Researcher: How does a small helical binder hold a surface where exposed tryptophan, methionine and leucine lie among charged side chains? It has to cover the greasy groups without stranding a charge away from water. That is the problem on regulatory protein RecX from Bacteroidales.

The target sequence is: MFRKQPLSKEKALSRLAALCAKAEYCTGDMEDKMRRWGLDAEAIRENIDYLVGHQYIDNVRYCKAFVNDKIACNHWGRRKIEQALWMKHIPESVSAPVLDAVPQEVYVRVLRPLLDAKRPTIKAESDYERQMKLIKFALGRGFDLDEIKLCL

The starting minibinder, of 65 residues, is: MKEELKEIVEKAESVEVGLDEIFEILKKRYKESGLDYSDEYIRQQAIPLYFKFSLQLRVAKYLNQ

Structure prediction before any mutation:
């Protein structure tokens, strides 16, 4: 019959620190976890300050790892990565320098095989229609027209 | 409203500016409909709208060349 007690600030911090030993997290991820655990805003802020101050989490470090993973493993262009980082509460002041540092050829190297694999799956009545569908596909994965043109 | 949001995305100087403008429109609309959503919730709704209209505008720009 007893109600489950919210997780204490100290127990939440211990659990979050243990998670950081295994993976990279951003401040947004940790805030979302603590909200689900029932911590109030002041406790969340204090735990975030501790995790950041002791370098358990770092949004720049997280952003670099996230960007590299999404390009290499998920084959995303910049726009799709931007959307995902905004959903994680990472501000443009953090993400833009990281994304600006990615050379265009990194996107081209990922996009070209992706389009080559996609091309035979497209149903189209003309070469123009097929090319249009390829461009829309690549735009939807977050690539820019400049990169797409280099792969066509 | 869709046309208003498209214009905001088209004219925005940055993603942040565009998101702030969409946030204000959504907040006003929700308030007029009697919905008292938190700022955080409204901002989370603005993000996919921004990128949806950004994609539509990029496709339209290609088709007009």
């Amino acid at each position: 019959m007893f109600r489950k007690q919210p997780l204490s600030k100290e127990k939440a911090l211990s659990r979050l620190a243990a998670l950081c030993a295994k993976a990279e997290y951003c401040t947004g991820d940790m805030e979302d976890k603590m909200r689900r655990w029932g911590l109030d805003a002041e406790a969340i802020r204090e735990n975030i300050d501790y995790l950041v101050g002791h370098q358990y989490i770092d949004n720049v470090r997280y952003c670099k790892a996230f960007v590299n993973d999404k390009i290499a493993c998920n084959h995303w262009g910049r726009r799709k990565i931007e959307q995902a980082l905004w959903m994680k509460h990472i501000p443009e002041s953090v993400s833009a320098p990281v994304l600006d540092a990615v050379p265009q050829e990194v996107y081209v190297r990922v996009l070209r095989p992706l389009l080559d694999a996609k091309r035979p799956t497209i149903k189209a009545e003309s070469d123009y229609e097929r090319q249009m569908k390829l461009i829309k596909f690549a735009l939807g994965r977050g690539f820019d027209l400049d990169e797409i043109k280099l792969c066509l | 409203m869709k046309e208003e949001l498209k214009e905001i995305v088209e004219k925005a100087e940055s993603v942040e500016v565009g998101l702030d403008e969409i946030f204000e429109i959504l907040k006003k609309r929700y308030k007029e409909s009697g919905l008292d959503y938190s700022d955080e919730y409204i901002r989370q709704q603005a993000i996919p709208l921004y990128f949806k209209f950004s994609l539509q505008l990029r496709v339209a720009k290609y088709l007009n060349q």

Modeller: Every structure and binding outcome here is computed, and none is measured. Each round is compared with the working design, meaning the best one so far.

Researcher: Binder L55, in helix 3, rests against target L139 and G140. Is L55E expected to keep, gain or lose binding?

Modeller: It is likely to gain a great deal, and L55E enters the working design. E55 still touches target L139, while binder Q44 gains a hydrogen bond to the backbone of target M87. Glutamate may suit the positive charge of nearby target K136, though no salt bridge is predicted.

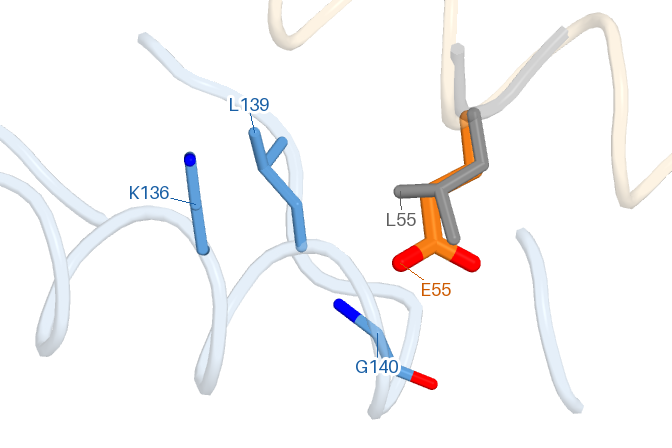
L55E beside target K136, L139 and G140, with the old side chain gray, the new one orange and target residues blue. Throughout, dashed lines are the polar contacts of just the one model drawn; the description keeps to bonds found in a majority of the models.

Researcher: Binder K52, in the same helix, makes no lasting target contact. Would you call K52L a stronger or weaker binder?

Modeller: Much weaker, by prediction. The variant cannot be placed reliably on the target, and the contacts do not explain why.

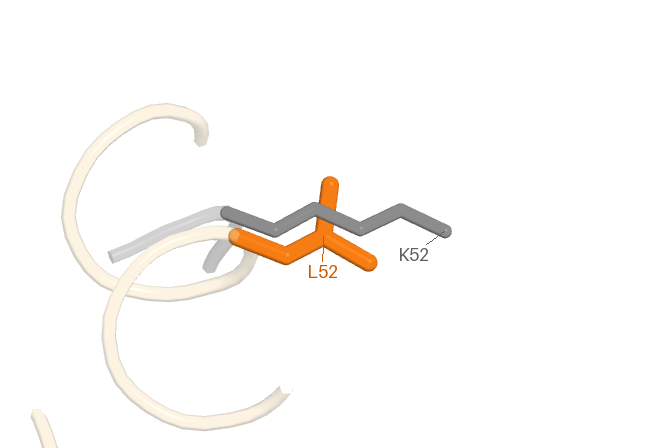
K52L, with no target residue near enough to draw.

Researcher: Binder E16, in helix 2, lies against target W86 and has a backbone hydrogen bond with target E92, close to its like charge. What would you expect from E16N?

Modeller: Expect far weaker binding, with no dependable bound arrangement. Removing the repulsion is apparently not enough, and the shorter asparagine may cover the tryptophan less well.

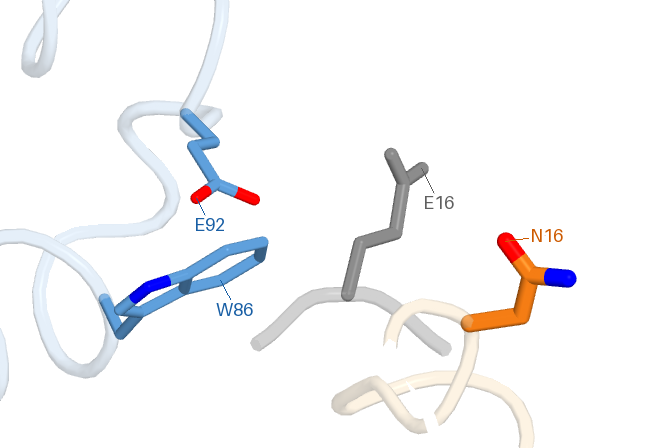
E16N overlaid on the earlier pose, with target W86 and E92.

Researcher: Binder E40, in helix 3, touches target H89 and hydrogen bonds to it. Judge E40H: does binding drop?

Modeller: Yes, predicted binding drops sharply, and no clear pose emerges. Histidine may be a poor replacement for an acid near target H89 and R35.

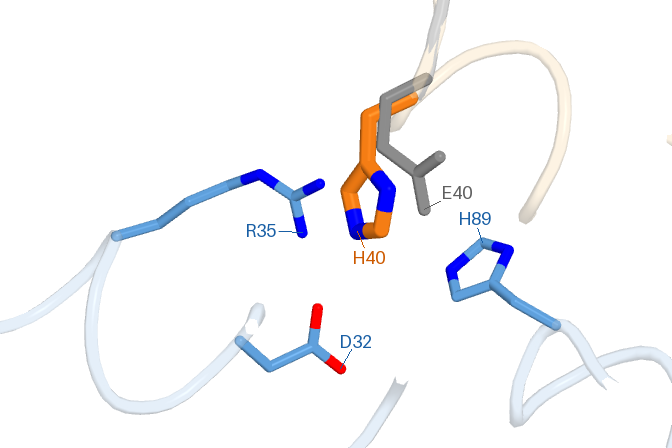
E40H with target D32, R35 and H89.

Researcher: Binder L63, near the end of helix 3, leans on target M132. Should L63E keep, gain or lose binding?

Modeller: It is likely to lose heavily, and its placement becomes uncertain. A charged group is probably unwelcome where leucine covers the nonpolar methionine.

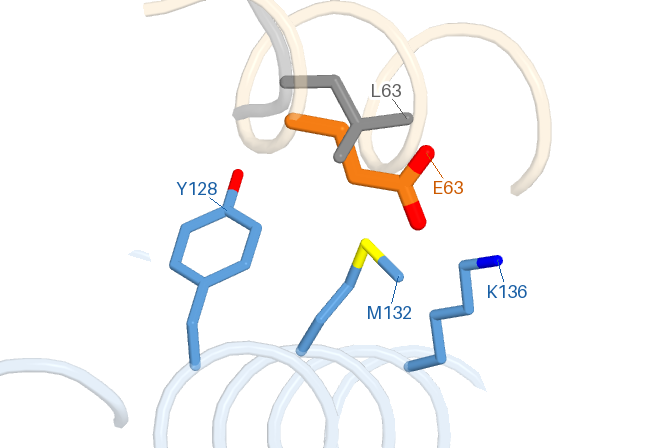
L63E overlaid on the earlier pose, with target Y128, M132 and K136.

Researcher: Binder L19, in helix 2, touches target W86. Binder R58, in helix 3, meets target L139 and the like-charged R79. Is the result stronger or weaker with L19A and R58Q together?

Modeller: Weaker, as modelled. A19 has no stable contact, while Q58 touches target R79, L139 and L145. Binder R43 picks up target H89, but binder Q44 loses its bond to target M87. Uncovering the tryptophan may be costly, though the two substitutions cannot be separated here.

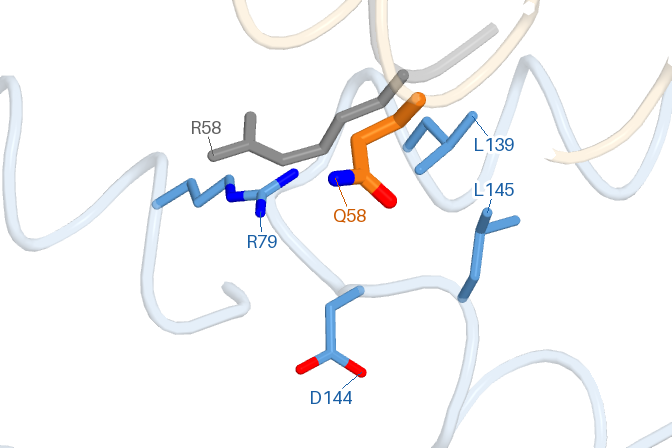
R58Q with target R79, L139, D144 and L145.

Researcher: What would you expect from R58D alone, reversing the charge that sits against target R79 and L139?

Modeller: Expect much weaker binding, without a trustworthy pose. An acid looks attractive beside arginine, but aspartate may be too short to replace the packing of the long side chain.

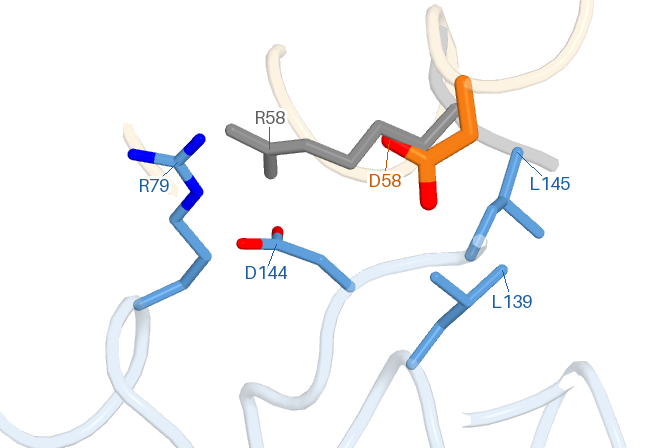
R58D overlaid on the earlier pose, with target R79, L139, D144 and L145.

Researcher: Binder F51, midway along helix 3, nestles against target E82, Q83 and W86. Does binding drop with F51Y?

Modeller: Yes, steeply in the prediction, and no convincing complex forms. Tyrosine adds only a hydroxyl, so that group may lack either room or a hydrogen bond partner.

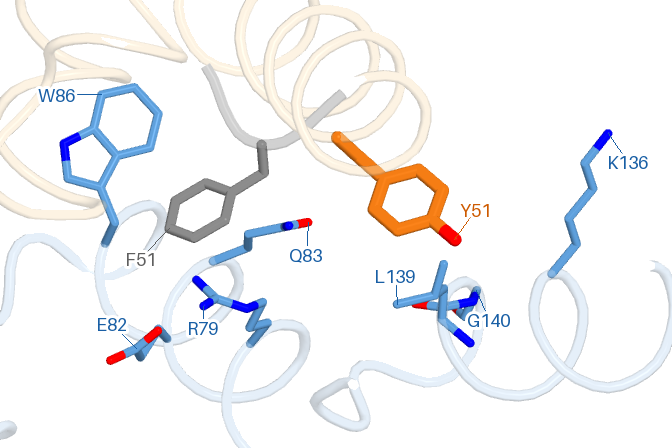
F51Y with target residues including R79, E82, Q83 and W86.

Researcher: Binder Q44, in helix 3, touches target M87 and hydrogen bonds to its backbone. Is Q44W expected to keep, gain or lose binding?

Modeller: A large loss is likely, with the docking unresolved. The bulky, rigid indole probably cannot reproduce glutamine's close approach to the backbone.

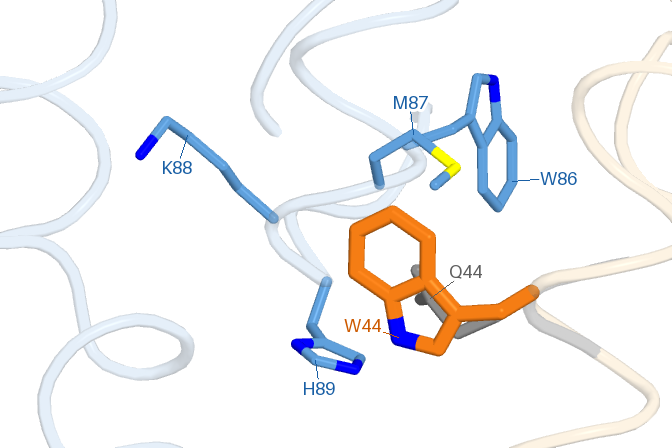
Q44W overlaid on the earlier pose, with target W86, M87, K88 and H89.

Researcher: Return to binder E40 and its hydrogen bond with target H89. Would E40K make a stronger or weaker binder?

Modeller: Far weaker by computation, again with no reliable placement. Target R35, which forms a salt bridge with binder E40 in the starting design, could repel lysine.

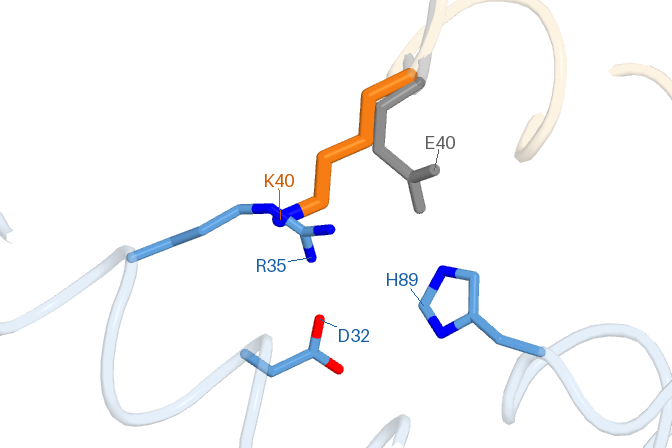
E40K overlaid on the earlier pose, with target D32, R35 and H89.

Researcher: Binder E16 sits by target W86 and E92, and binder R58 by target R79 and L139. What would you expect from E16H with R58M?

Modeller: Expect stronger binding, and both join L55E in the working design. H16 touches target W86, P91 and E92, while M58 spans target R79, L139, D144 and L145. Binder S14 gains a hydrogen bond to target E92, and binder V15 moves from target W86 to R79 and E82. Binder E40 leaves target H89, and binder Q44 loses its backbone bond. The pair plausibly relieves two charge repulsions while preserving packing, but neither substitution can take the credit alone.

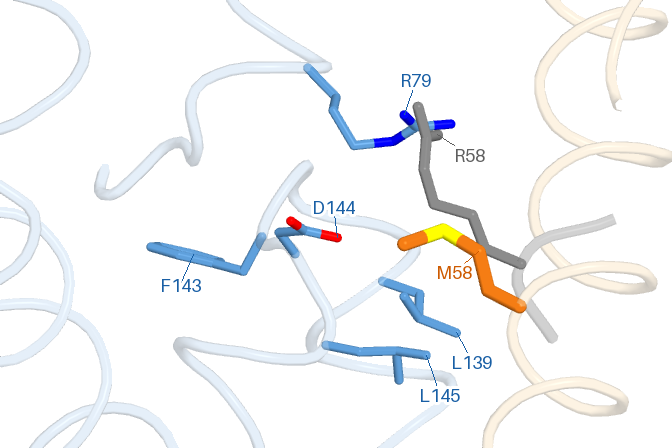
R58M with target R79, L139, F143, D144 and L145.

Researcher: Binder V15, in helix 2, now contacts target R79, E82 and Q83, and binder S54, in helix 3, hydrogen bonds to that arginine. Judge V15W with S54V: does binding drop?

Modeller: Yes, the predicted drop is large. W15 keeps the same neighbours, but V54 can only touch target R79, and binder Y50 also loses its hydrogen bond there. Depriving the arginine of polar partners may be the cause, as may tryptophan's bulk.

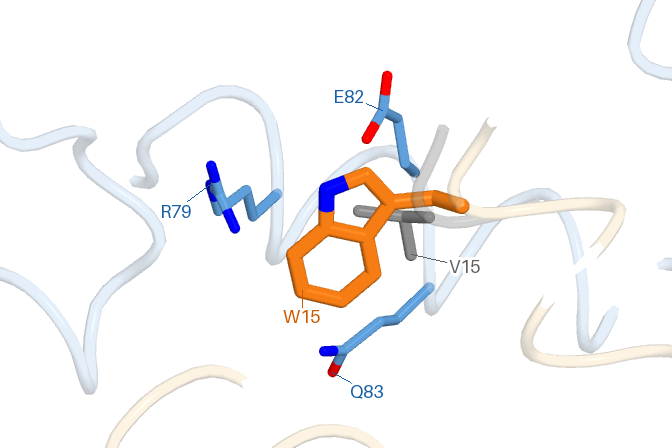
V15W with target R79, E82 and Q83.

Researcher: Binder H16 lies against target W86, P91 and E92, while binder V17 just grazes that glutamate. Should H16F with V17I keep, gain or lose binding?

Modeller: It is likely to lose binding, and the binder docks differently. F16 meets target R79, K80, Q83, G140 and G142, while I17 touches target M87 and Q83, with a backbone hydrogen bond to the latter. The greasier pair may prefer another patch, though their separate effects are unknown.

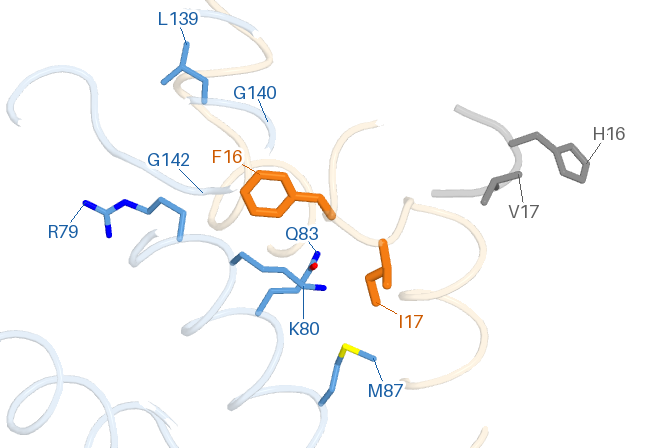
H16F and V17I, with the old binder overlaid on the new pose, near target residues including R79, K80, Q83 and M87.

Researcher: Binder L63 still rests on target M132. Would you call L63M stronger or weaker?

Modeller: Neither; predicted binding is comparable, so leucine stays. M63 only brushes target Y128 and M132. Taken with L63E, this suggests that nonpolar character matters more here than exact shape.

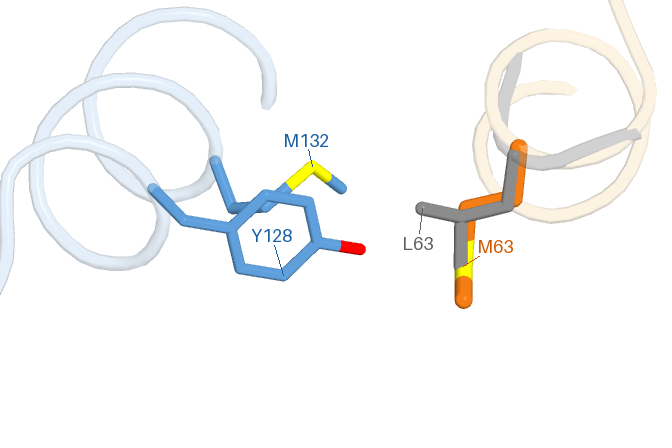
L63M with target Y128 and M132.

Researcher: Binder M58 contacts target R79, L139, D144 and L145. What would you expect from M58E?

Modeller: Expect roughly unchanged binding, so methionine remains. E58 touches target R79, L139 and L145 and forms a salt bridge with the arginine, which loses its hydrogen bond to binder Y50. Those changes may cancel. Greater reach could explain why glutamate fares better than aspartate, although the surrounding designs differ.

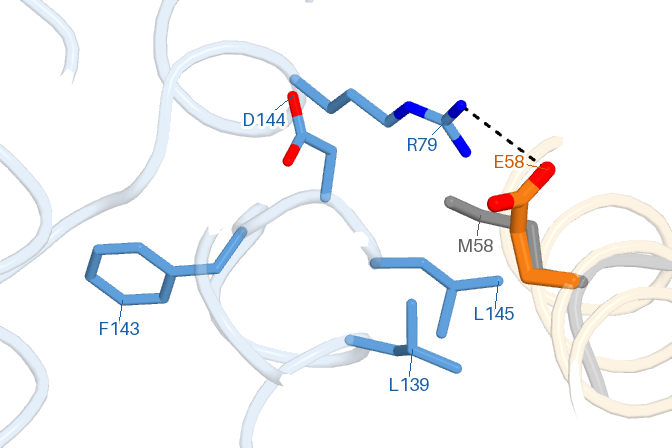
M58E with target R79, L139, F143, D144 and L145.

Researcher: Binder E40 now makes only glancing contact with target M87. Does binding drop with E40I?

Modeller: No, it holds steady in the prediction, and the substitution is not carried forward. I40 has no persistent target contact. Histidine and lysine replace a glutamate that engages target H89, whereas in this design the position seems to have drifted out of the interface.

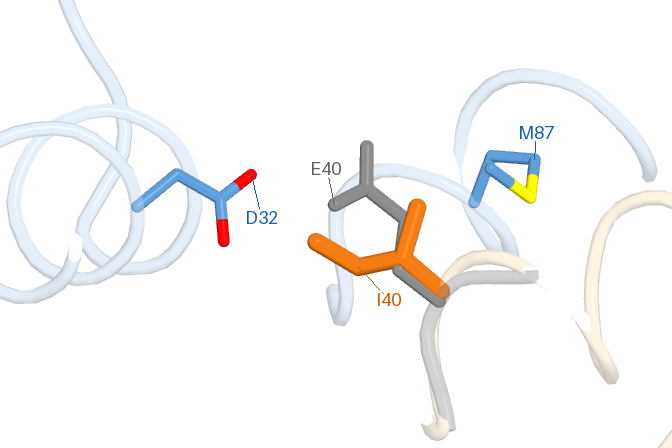
E40I with target D32 and M87.

Researcher: Take binder M58 again, lying across target R79, L139, D144 and L145. Is M58Q expected to keep, gain or lose binding?

Modeller: It is likely to lose a great deal. Q58 retains target L139 and L145 and hydrogen bonds to target D144 and the L145 backbone, but leaves R79. Binder S14 and V15 also lose contacts. Glutamine has neither methionine's greasiness nor glutamate's charge, and its new bonds may draw the binder into a poorer position.

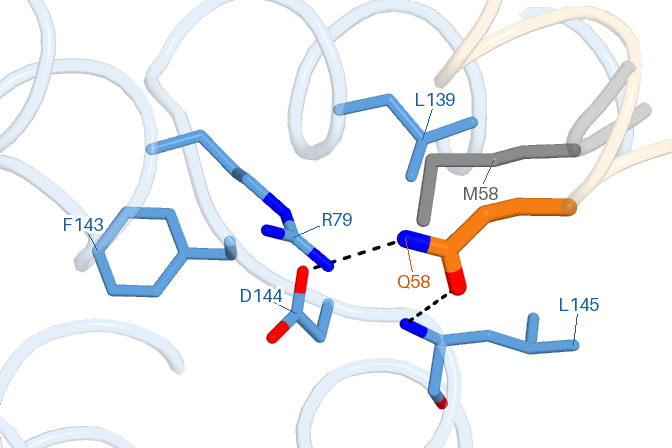
M58Q with target R79, L139, F143, D144 and L145.

Researcher: Binder D20, in helix 2, hydrogen bonds to target W86. Would D20T be a stronger or weaker binder?

Modeller: Stronger, by prediction, and it joins the working design. T20 keeps that hydrogen bond, binder V15 gains a backbone hydrogen bond with target E82, and binder Q44 parts from target M87. A neutral hydroxyl may be easier than a carboxylate to shelter from water beside the indole.

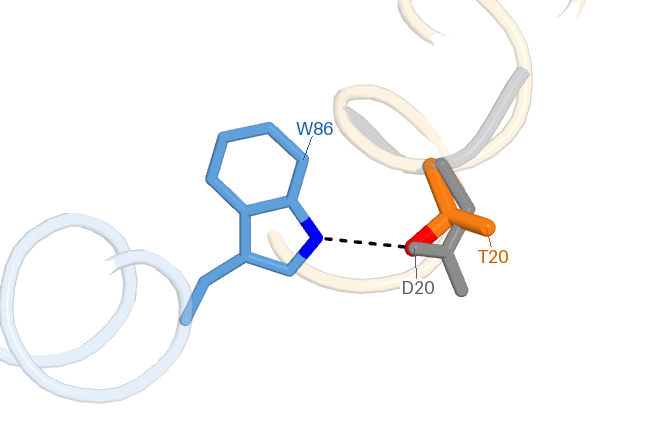
D20T with target W86.

Researcher: Which design comes out best overall?

Modeller: The one carrying E16H, D20T, L55E and R58M. It is predicted to bind far better than the start, with a confidently modelled interface.

Its sequence is: MKEELKEIVEKAESVHVGLTEIFEILKKRYKESGLDYSDEYIRQQAIPLYFKFSEQLMVAKYLNQ

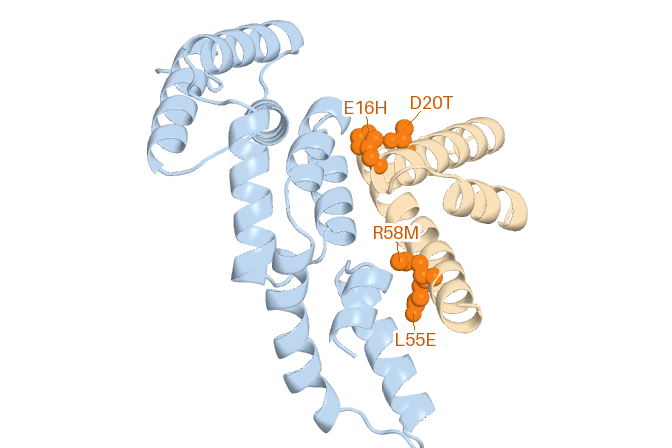
The whole final complex, with the target pale blue, the binder pale orange and the side chains changed by E16H, D20T, L55E and R58M as orange spheres.

Researcher: What does this target want from a binder?

Modeller: The predictions favor covering two nonpolar patches and giving partners to the arginine between them. Around target W86, binder H16, L19, F23, R43 and I47 supply packing, and T20 supplies a neutral hydrogen bond. Binder M58, V59 and Y62 cover the patch formed by target M132, I135, L139 and L145. Target R79 hydrogen bonds to the hydroxyls of binder Y50 and S54, with binder V15 and F51 alongside.

On the binder, they favor glutamate at 55, beside target K136, phenylalanine at 51, and leucine or methionine at 63. Position 58 does best with a long side chain that is either nonpolar or acidic. Histidine looks suitable at 16, though its gain comes only in combination with R58M.

They disfavor asparagine at binder position 16, tyrosine at 51, leucine at 52, aspartate or glutamine at 58, and glutamate at 63. While binder positions 40 and 44 engage the target, avoid histidine or lysine at the former and tryptophan at the latter. The warnings against trimming binder L19, enlarging V15, removing the S54 hydroxyl or making 16 and 17 greasier are less certain, because each comes from a pair of substitutions.